Biochemist: The target is a ribosomal protein S18 acetylase RimI-like enzyme from Actinomycetes.

Its sequence is: MDAHPEIRTARPDDFARIAAVIDDWWGRPMQSAVPRLFLDHFHPTSLAADIADTGNRGDGGGGGDGGDGGDGGGGGGGGDGRDGLAGFLIGFPSPAQPDAAYIHFVGISPDHRRTGLGARFYERFFAIAREAGRSRVRAITSPVNTRSAAFHRAMGFTESGPIADYDGPGADRLLFERTL

The starting minibinder is: SLPYTDEDFDKIIELLAKGQPPLPHEIGEIVEGLEEMISSPEATEEQKAKAQRILDMLREMGLIQ

Co-folded model of the target and the binder:
Amino acid sequence: MDAHPEIRTARPDDFARIAAVIDDWWGRPMQSAVPRLFLDHFHPTSLAADIADTGNRGDGGGGGDGGDGGDGGGGGGGGDGRDGLAGFLIGFPSPAQPDAAYIHFVGISPDHRRTGLGARFYERFFAIAREAGRSRVRAITSPVNTRSAAFHRAMGFTESGPIADYDGPGADRLLFERTL
Amino acid sequence: SLPYTDEDFDKIIELLAKGQPPLPHEIGEIVEGLEEMISSPEATEEQKAKAQRILDMLREMGLIQ
């Protein structure tokens, strides 16, 4: 079966790969959720996962879509924006909250949901945050996203809020914090 | 297991009625879970009806088609 995707540090050119898939992953326009500036400035503390390459992608049909499998990198470089991405996490040490790091956005390919990849991203980001000298990780969700709230509690975050009008009138948010 | 509980549905319906939308990047995952409820033989008719009601509310708010 599929090998587990390998998590790596993001690169600035991952923006094109994310842009190529993000609408398809959610079946709706999502391009504005990850502006280029997040990759340009926060790639050193952000993560991507390539689809594992099995090493034998069969007989030449569709081989340019990137690989899946366990023994190599993703597909070829030239087509990477659309191929070979299993997920990503955008996060960074907070410049305004010196004890904290922040997770902004996590995207998981539909084919890799419910495989534990999200938890693996969070654990890798906790290590990044510790290396940056941060003692806490923070994130927010909308109150209606009860599945995300449950995920954060399972990852050891404490929930607080909702904070009224956090993102403008009527845009309340739950706050999550984990001590490292 | 099913992606949403009865408590989830009641909470989501109340929050949407108060004008508390999801974040843009959350909408796809929420819709996928609601559609899974509707298609599941394990979900009750009441759960399927609540999932459909939430989808209708999201459409009325202009957040999905």

Structural biologist: Every structure and outcome here is a computed prediction, untested by experiment.

Biochemist: What does D8N do in the binder's first helix?

Structural biologist: It is predicted to bind worse, so the starting design remains the incumbent. Asp8 hydrogen-bonds to target Thr146, whereas Asn8 only rests against it. The charged carboxylate is probably the better acceptor, and new hydrogen bonds from binder Pro3 and Tyr4 apparently cannot compensate.

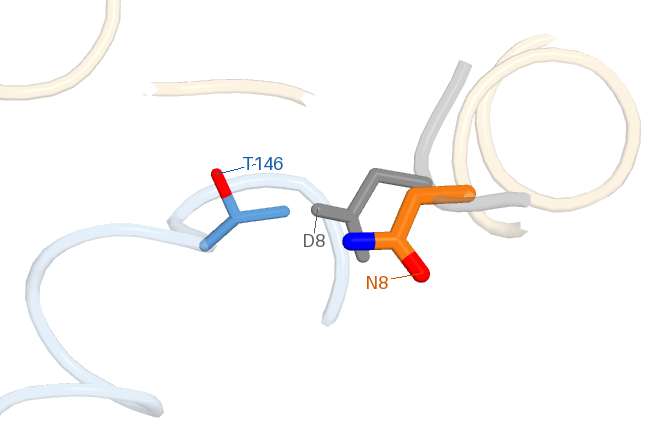
D8N beside target Thr146, with the old binder overlaid on the new pose, the old side chain gray, the new orange and the target blue. Here and below, any dashes link polar atoms that lie close in one sampled model; the text counts only contacts that most of the models share.

Biochemist: How about P21K in the loop, with E32F in the second helix?

Structural biologist: This mutant outperforms in silico and becomes the incumbent. Pro21 only grazes the target, while the Lys21 backbone hydrogen-bonds to target Gly170 and Arg173, perhaps because removing proline frees the backbone. Phe32 trades glutamate's salt bridge with target Arg113 for packing against that residue and Pro110. Neither mutation can take sole credit.

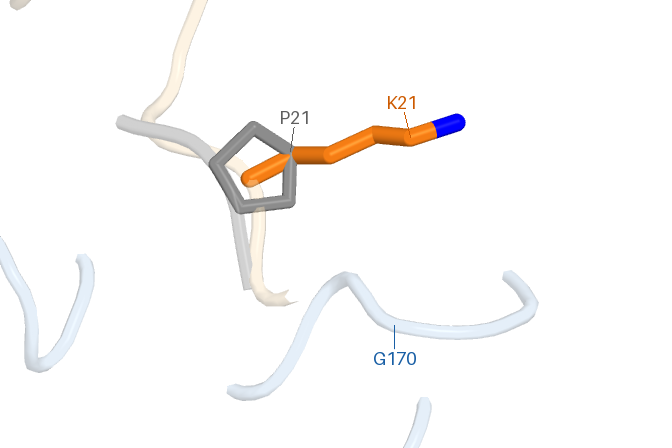
P21K with target Gly170.

Biochemist: And S1N, at the binder's amino terminus?

Structural biologist: Predicted binding is essentially unchanged, so Ser1 stays. Both residues hydrogen-bond to target Arg114 through their backbone, which may explain why the side chain matters little.

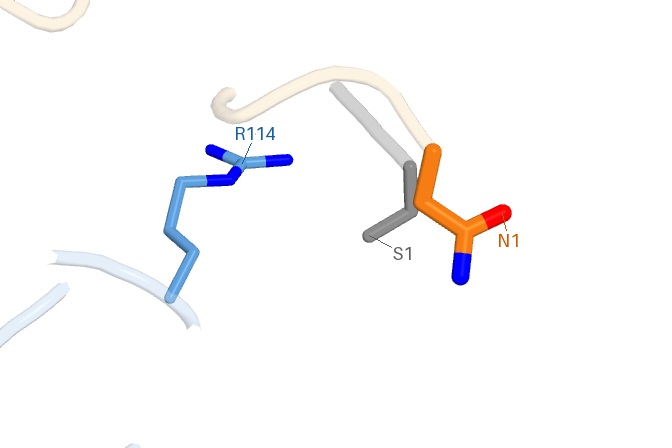
S1N with target Arg114.

Biochemist: What about G33E, in the second helix?

Structural biologist: It ties in silico and is not kept. Glutamate could in principle pair with target Arg147, but like glycine it hardly reaches that residue.

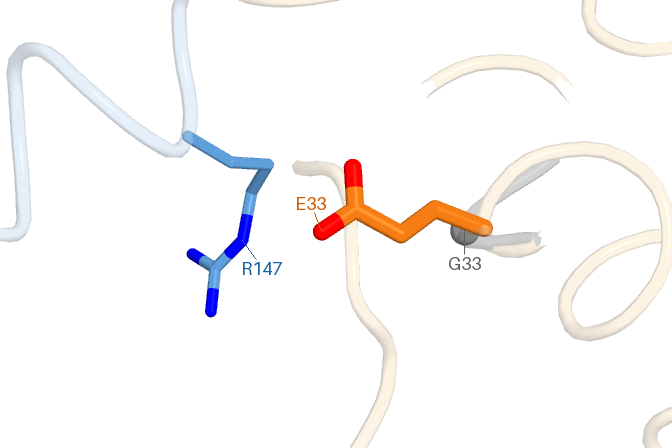
G33E with target Arg147.

Biochemist: What comes of P3W, in the opening loop?

Structural biologist: A predicted gain, and a new incumbent. Pro3 lies against target Arg147, while Trp3 reaches Arg114 too, and a broad aromatic ring plausibly suits arginine's flat charged group. Binder Asp8 also gains a salt bridge to target Arg147, and binder Lys11 meets target Thr146, so the benefit may be partly indirect.

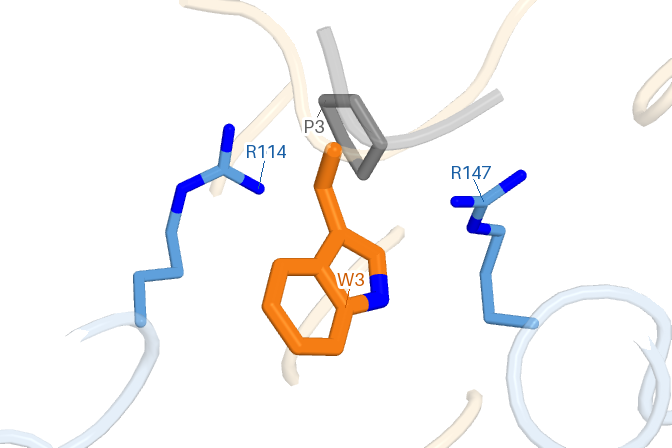
P3W with target Arg114 and Arg147.

Biochemist: How does E26F fare in the second helix?

Structural biologist: It is predicted to bind far worse and is rejected. Glu26 hydrogen-bonds to target Thr141, Ser142 and Asn145, a polar network that phenylalanine's ring cannot reproduce. That is the likely cause, though the mutant cannot be placed reliably, leaving its contacts unknown.

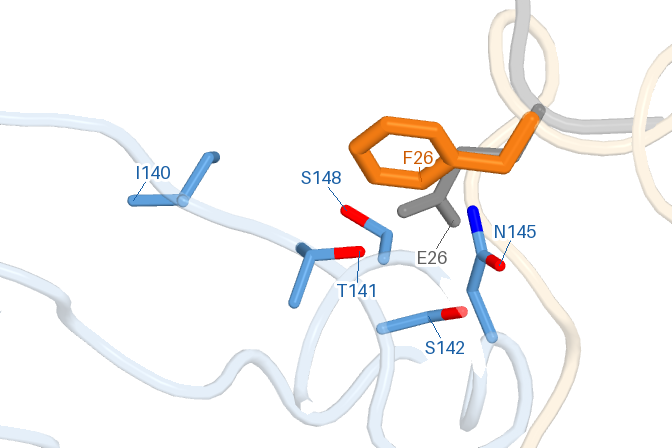
E26F overlaid on the earlier pose, with target Ile140, Thr141, Ser142, Asn145 and Ser148.

Biochemist: Suppose that helix takes G28F and G33D together?

Structural biologist: The predicted loss is large, and both glycines stay. Phe28 leans on target Trp26, which Gly28 only brushes, and Asp33 scarcely reaches target Arg147. Meanwhile binder Asp8 loses its salt bridge, and binder Ile30 and Phe32 lose contact with target Asn145 and Arg113, respectively. The added side chains may disturb how the helix sits.

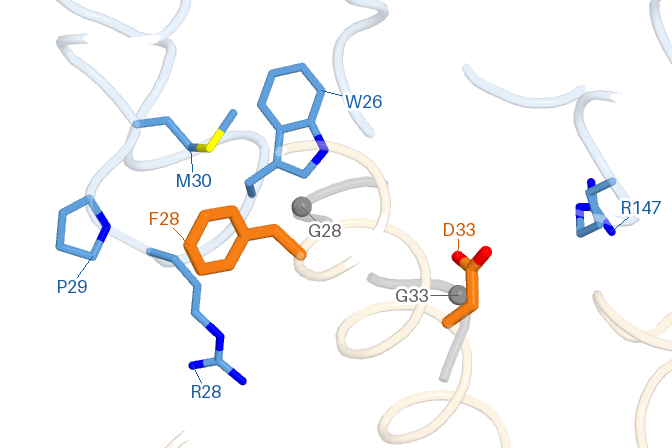
G28F and G33D with target Trp26, Arg28, Pro29, Met30 and Arg147.

Biochemist: And G33D paired with the loop mutation L23S?

Structural biologist: That mutant matches the incumbent in silico, so neither change is adopted. Ser23 gives up leucine's packing against target Thr141 and Arg173. Asp33 forms a salt bridge with target Arg147, but binder Asp8 loses its own, along with its hydrogen bond to target Thr146. These changes may cancel out.

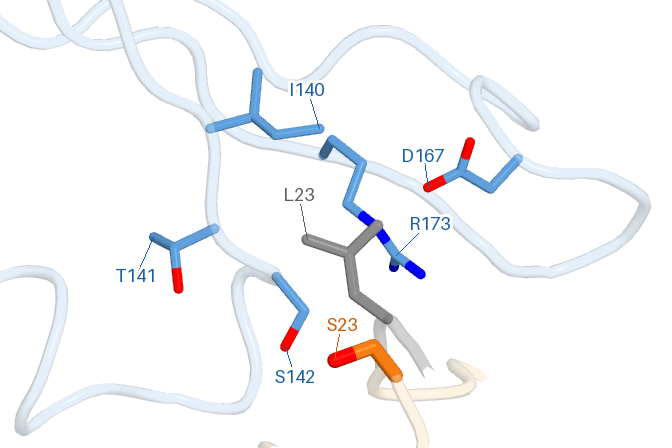
L23S with target Ile140, Thr141, Ser142, Asp167 and Arg173.

Biochemist: What happens with I12F, in the first helix?

Structural biologist: It underperforms in silico, so Ile12 stays. Isoleucine touches target Thr146, whereas phenylalanine meets Val144. The binder's Asp8 salt bridge disappears, as does the bond from its Gln20 to the backbone of target Asp172, suggesting that the ring's bulk unsettles other contacts.

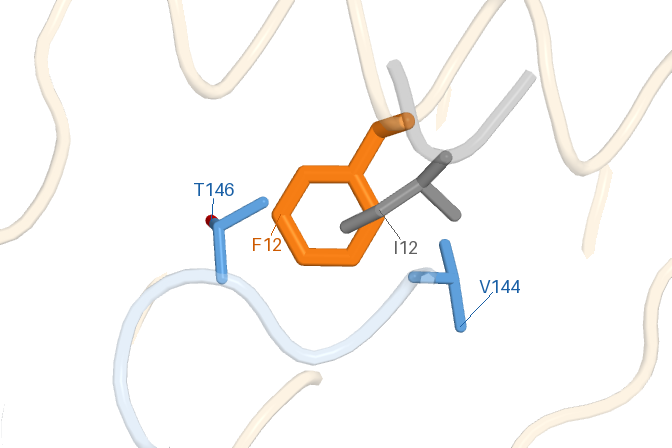
I12F with target Val144 and Thr146.

Biochemist: How about D8H in that helix, plus Q20E in the following loop?

Structural biologist: They bring a large predicted loss and are dropped. His8 touches target Thr146 but lacks aspartate's hydrogen bond and salt bridge. Glu20 keeps a bond to the backbone of target Asp172, yet loses glutamine's bond to the side chain and brings like charges together. Either mutation could be responsible, or both.

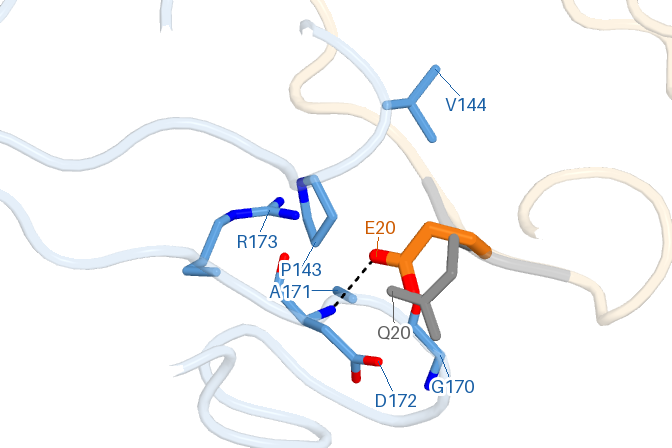
Q20E with target Pro143, Val144 and Gly170 through Arg173.

Biochemist: What does Y4N do in the opening loop?

Structural biologist: It is predicted to bind far worse, so Tyr4 remains. Tyrosine lies against target Arg147, while asparagine finds no lasting partner. Binder Asp8 and Lys11 also lose interactions with the target's Thr146 and Arg147 patch, so the ring may brace this whole region.

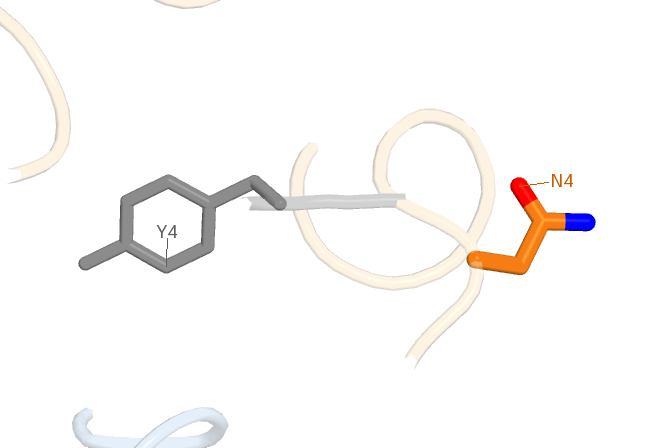
Y4N, with the old binder overlaid on the new pose and no target residue near enough to draw.

Biochemist: And G28M, in the second helix?

Structural biologist: There is no appreciable predicted change, and Gly28 stays. Methionine makes fuller contact with target Trp26 than glycine does, but that extra contact appears to add little.

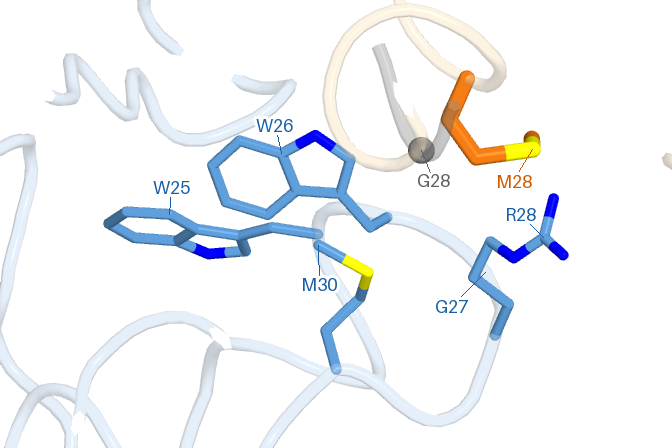
G28M with target Trp25, Trp26, Gly27, Arg28 and Met30.

Biochemist: What if W3Q in the opening loop accompanies F32E in the second helix?

Structural biologist: The pair underperforms in silico, so both aromatics stay. Gln3 hydrogen-bonds to target Arg147 but lacks tryptophan's contact with Arg114, and Glu32 restores the salt bridge to target Arg113. Binder Asp8 loses its bridge, and binder Lys11 leaves target Thr146. This fits the earlier benefit of Trp3, although the two mutations are not separated here.

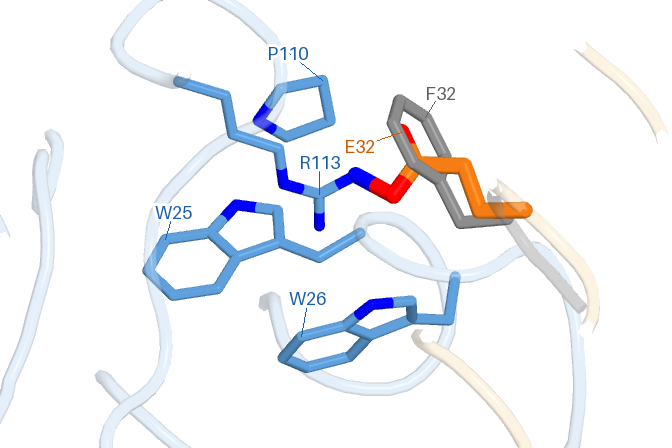
F32E with target Trp25, Trp26, Pro110 and Arg113.

Biochemist: How does L23S in the loop fare with L55M in the third helix?

Structural biologist: This mutant is predicted to bind better and becomes the incumbent. Ser23 again sheds leucine's packing, and neither Leu55 nor Met55 steadily touches the target. Binder Lys21, Pro22 and His25 settle against target Gly170, Val144 and Trp26, respectively, while binder Gln20 and Glu26 lose some hydrogen bonding. The loop may fit better, but the contacts do not clearly explain the gain or assign it to either mutation.

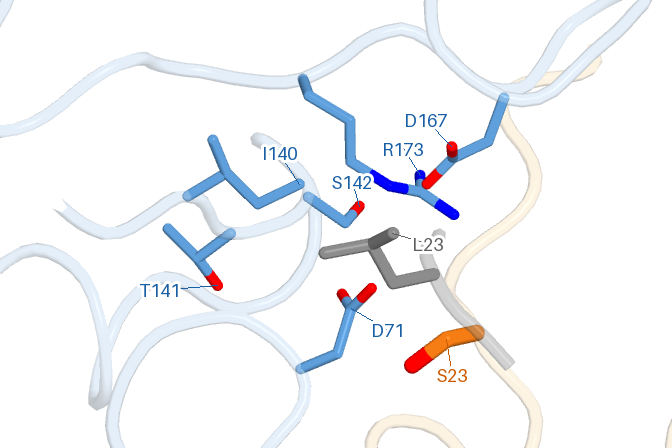
L23S with target Asp71, Ile140, Thr141, Ser142, Asp167 and Arg173.

Biochemist: On this background, what do G28F and G33D do in the second helix?

Structural biologist: They give a predicted loss and are not kept. Where the glycines offer little contact, Phe28 nestles against target Trp26, Arg28 and Met30, and Asp33 forms a salt bridge with target Arg147. However, binder Tyr4 and Asp8 lose their hold on that arginine, so the new contacts may displace more useful ones.

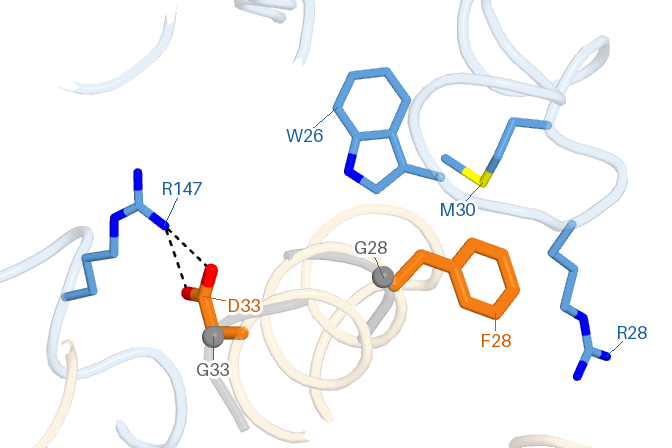
G28F and G33D with target Trp26, Arg28, Met30 and Arg147.

Biochemist: Which design is best overall?

Structural biologist: The one carrying P3W, P21K, L23S, E32F and L55M. It is predicted to bind far better than the start, with a confidently modelled interface.

Its sequence is: SLWYTDEDFDKIIELLAKGQKPSPHEIGEIVFGLEEMISSPEATEEQKAKAQRIMDMLREMGLIQ

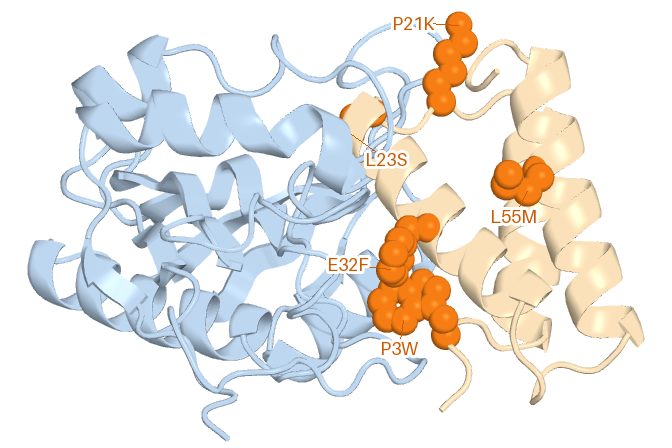
The final complex, with the target pale blue, the binder pale orange and side chains that differ from the start as orange spheres.

Biochemist: So what does this target want from a binder?

Structural biologist: The predictions favor aromatic Trp3 and Tyr4 against target Arg114 and Arg147, acidic Asp8 linking target Thr146 and Arg147, and Glu26 hydrogen-bonding into the target's Thr141 to Asn145 loop. The binder's aliphatic Ile12, Leu15 and Leu16 cover target Val144, and its neutral Gln20 suits target Asp172. Lys21 with Phe32, and Ser23 with Met55, are favored as pairs.

They argue against asparagine at binder position 4 or 8, phenylalanine at 12 or 26, and the combinations His8 with Glu20, Gln3 with Glu32, and Phe28 with Asp33. Added contact is no guarantee of a predicted gain, especially when it costs existing interactions around target Arg147.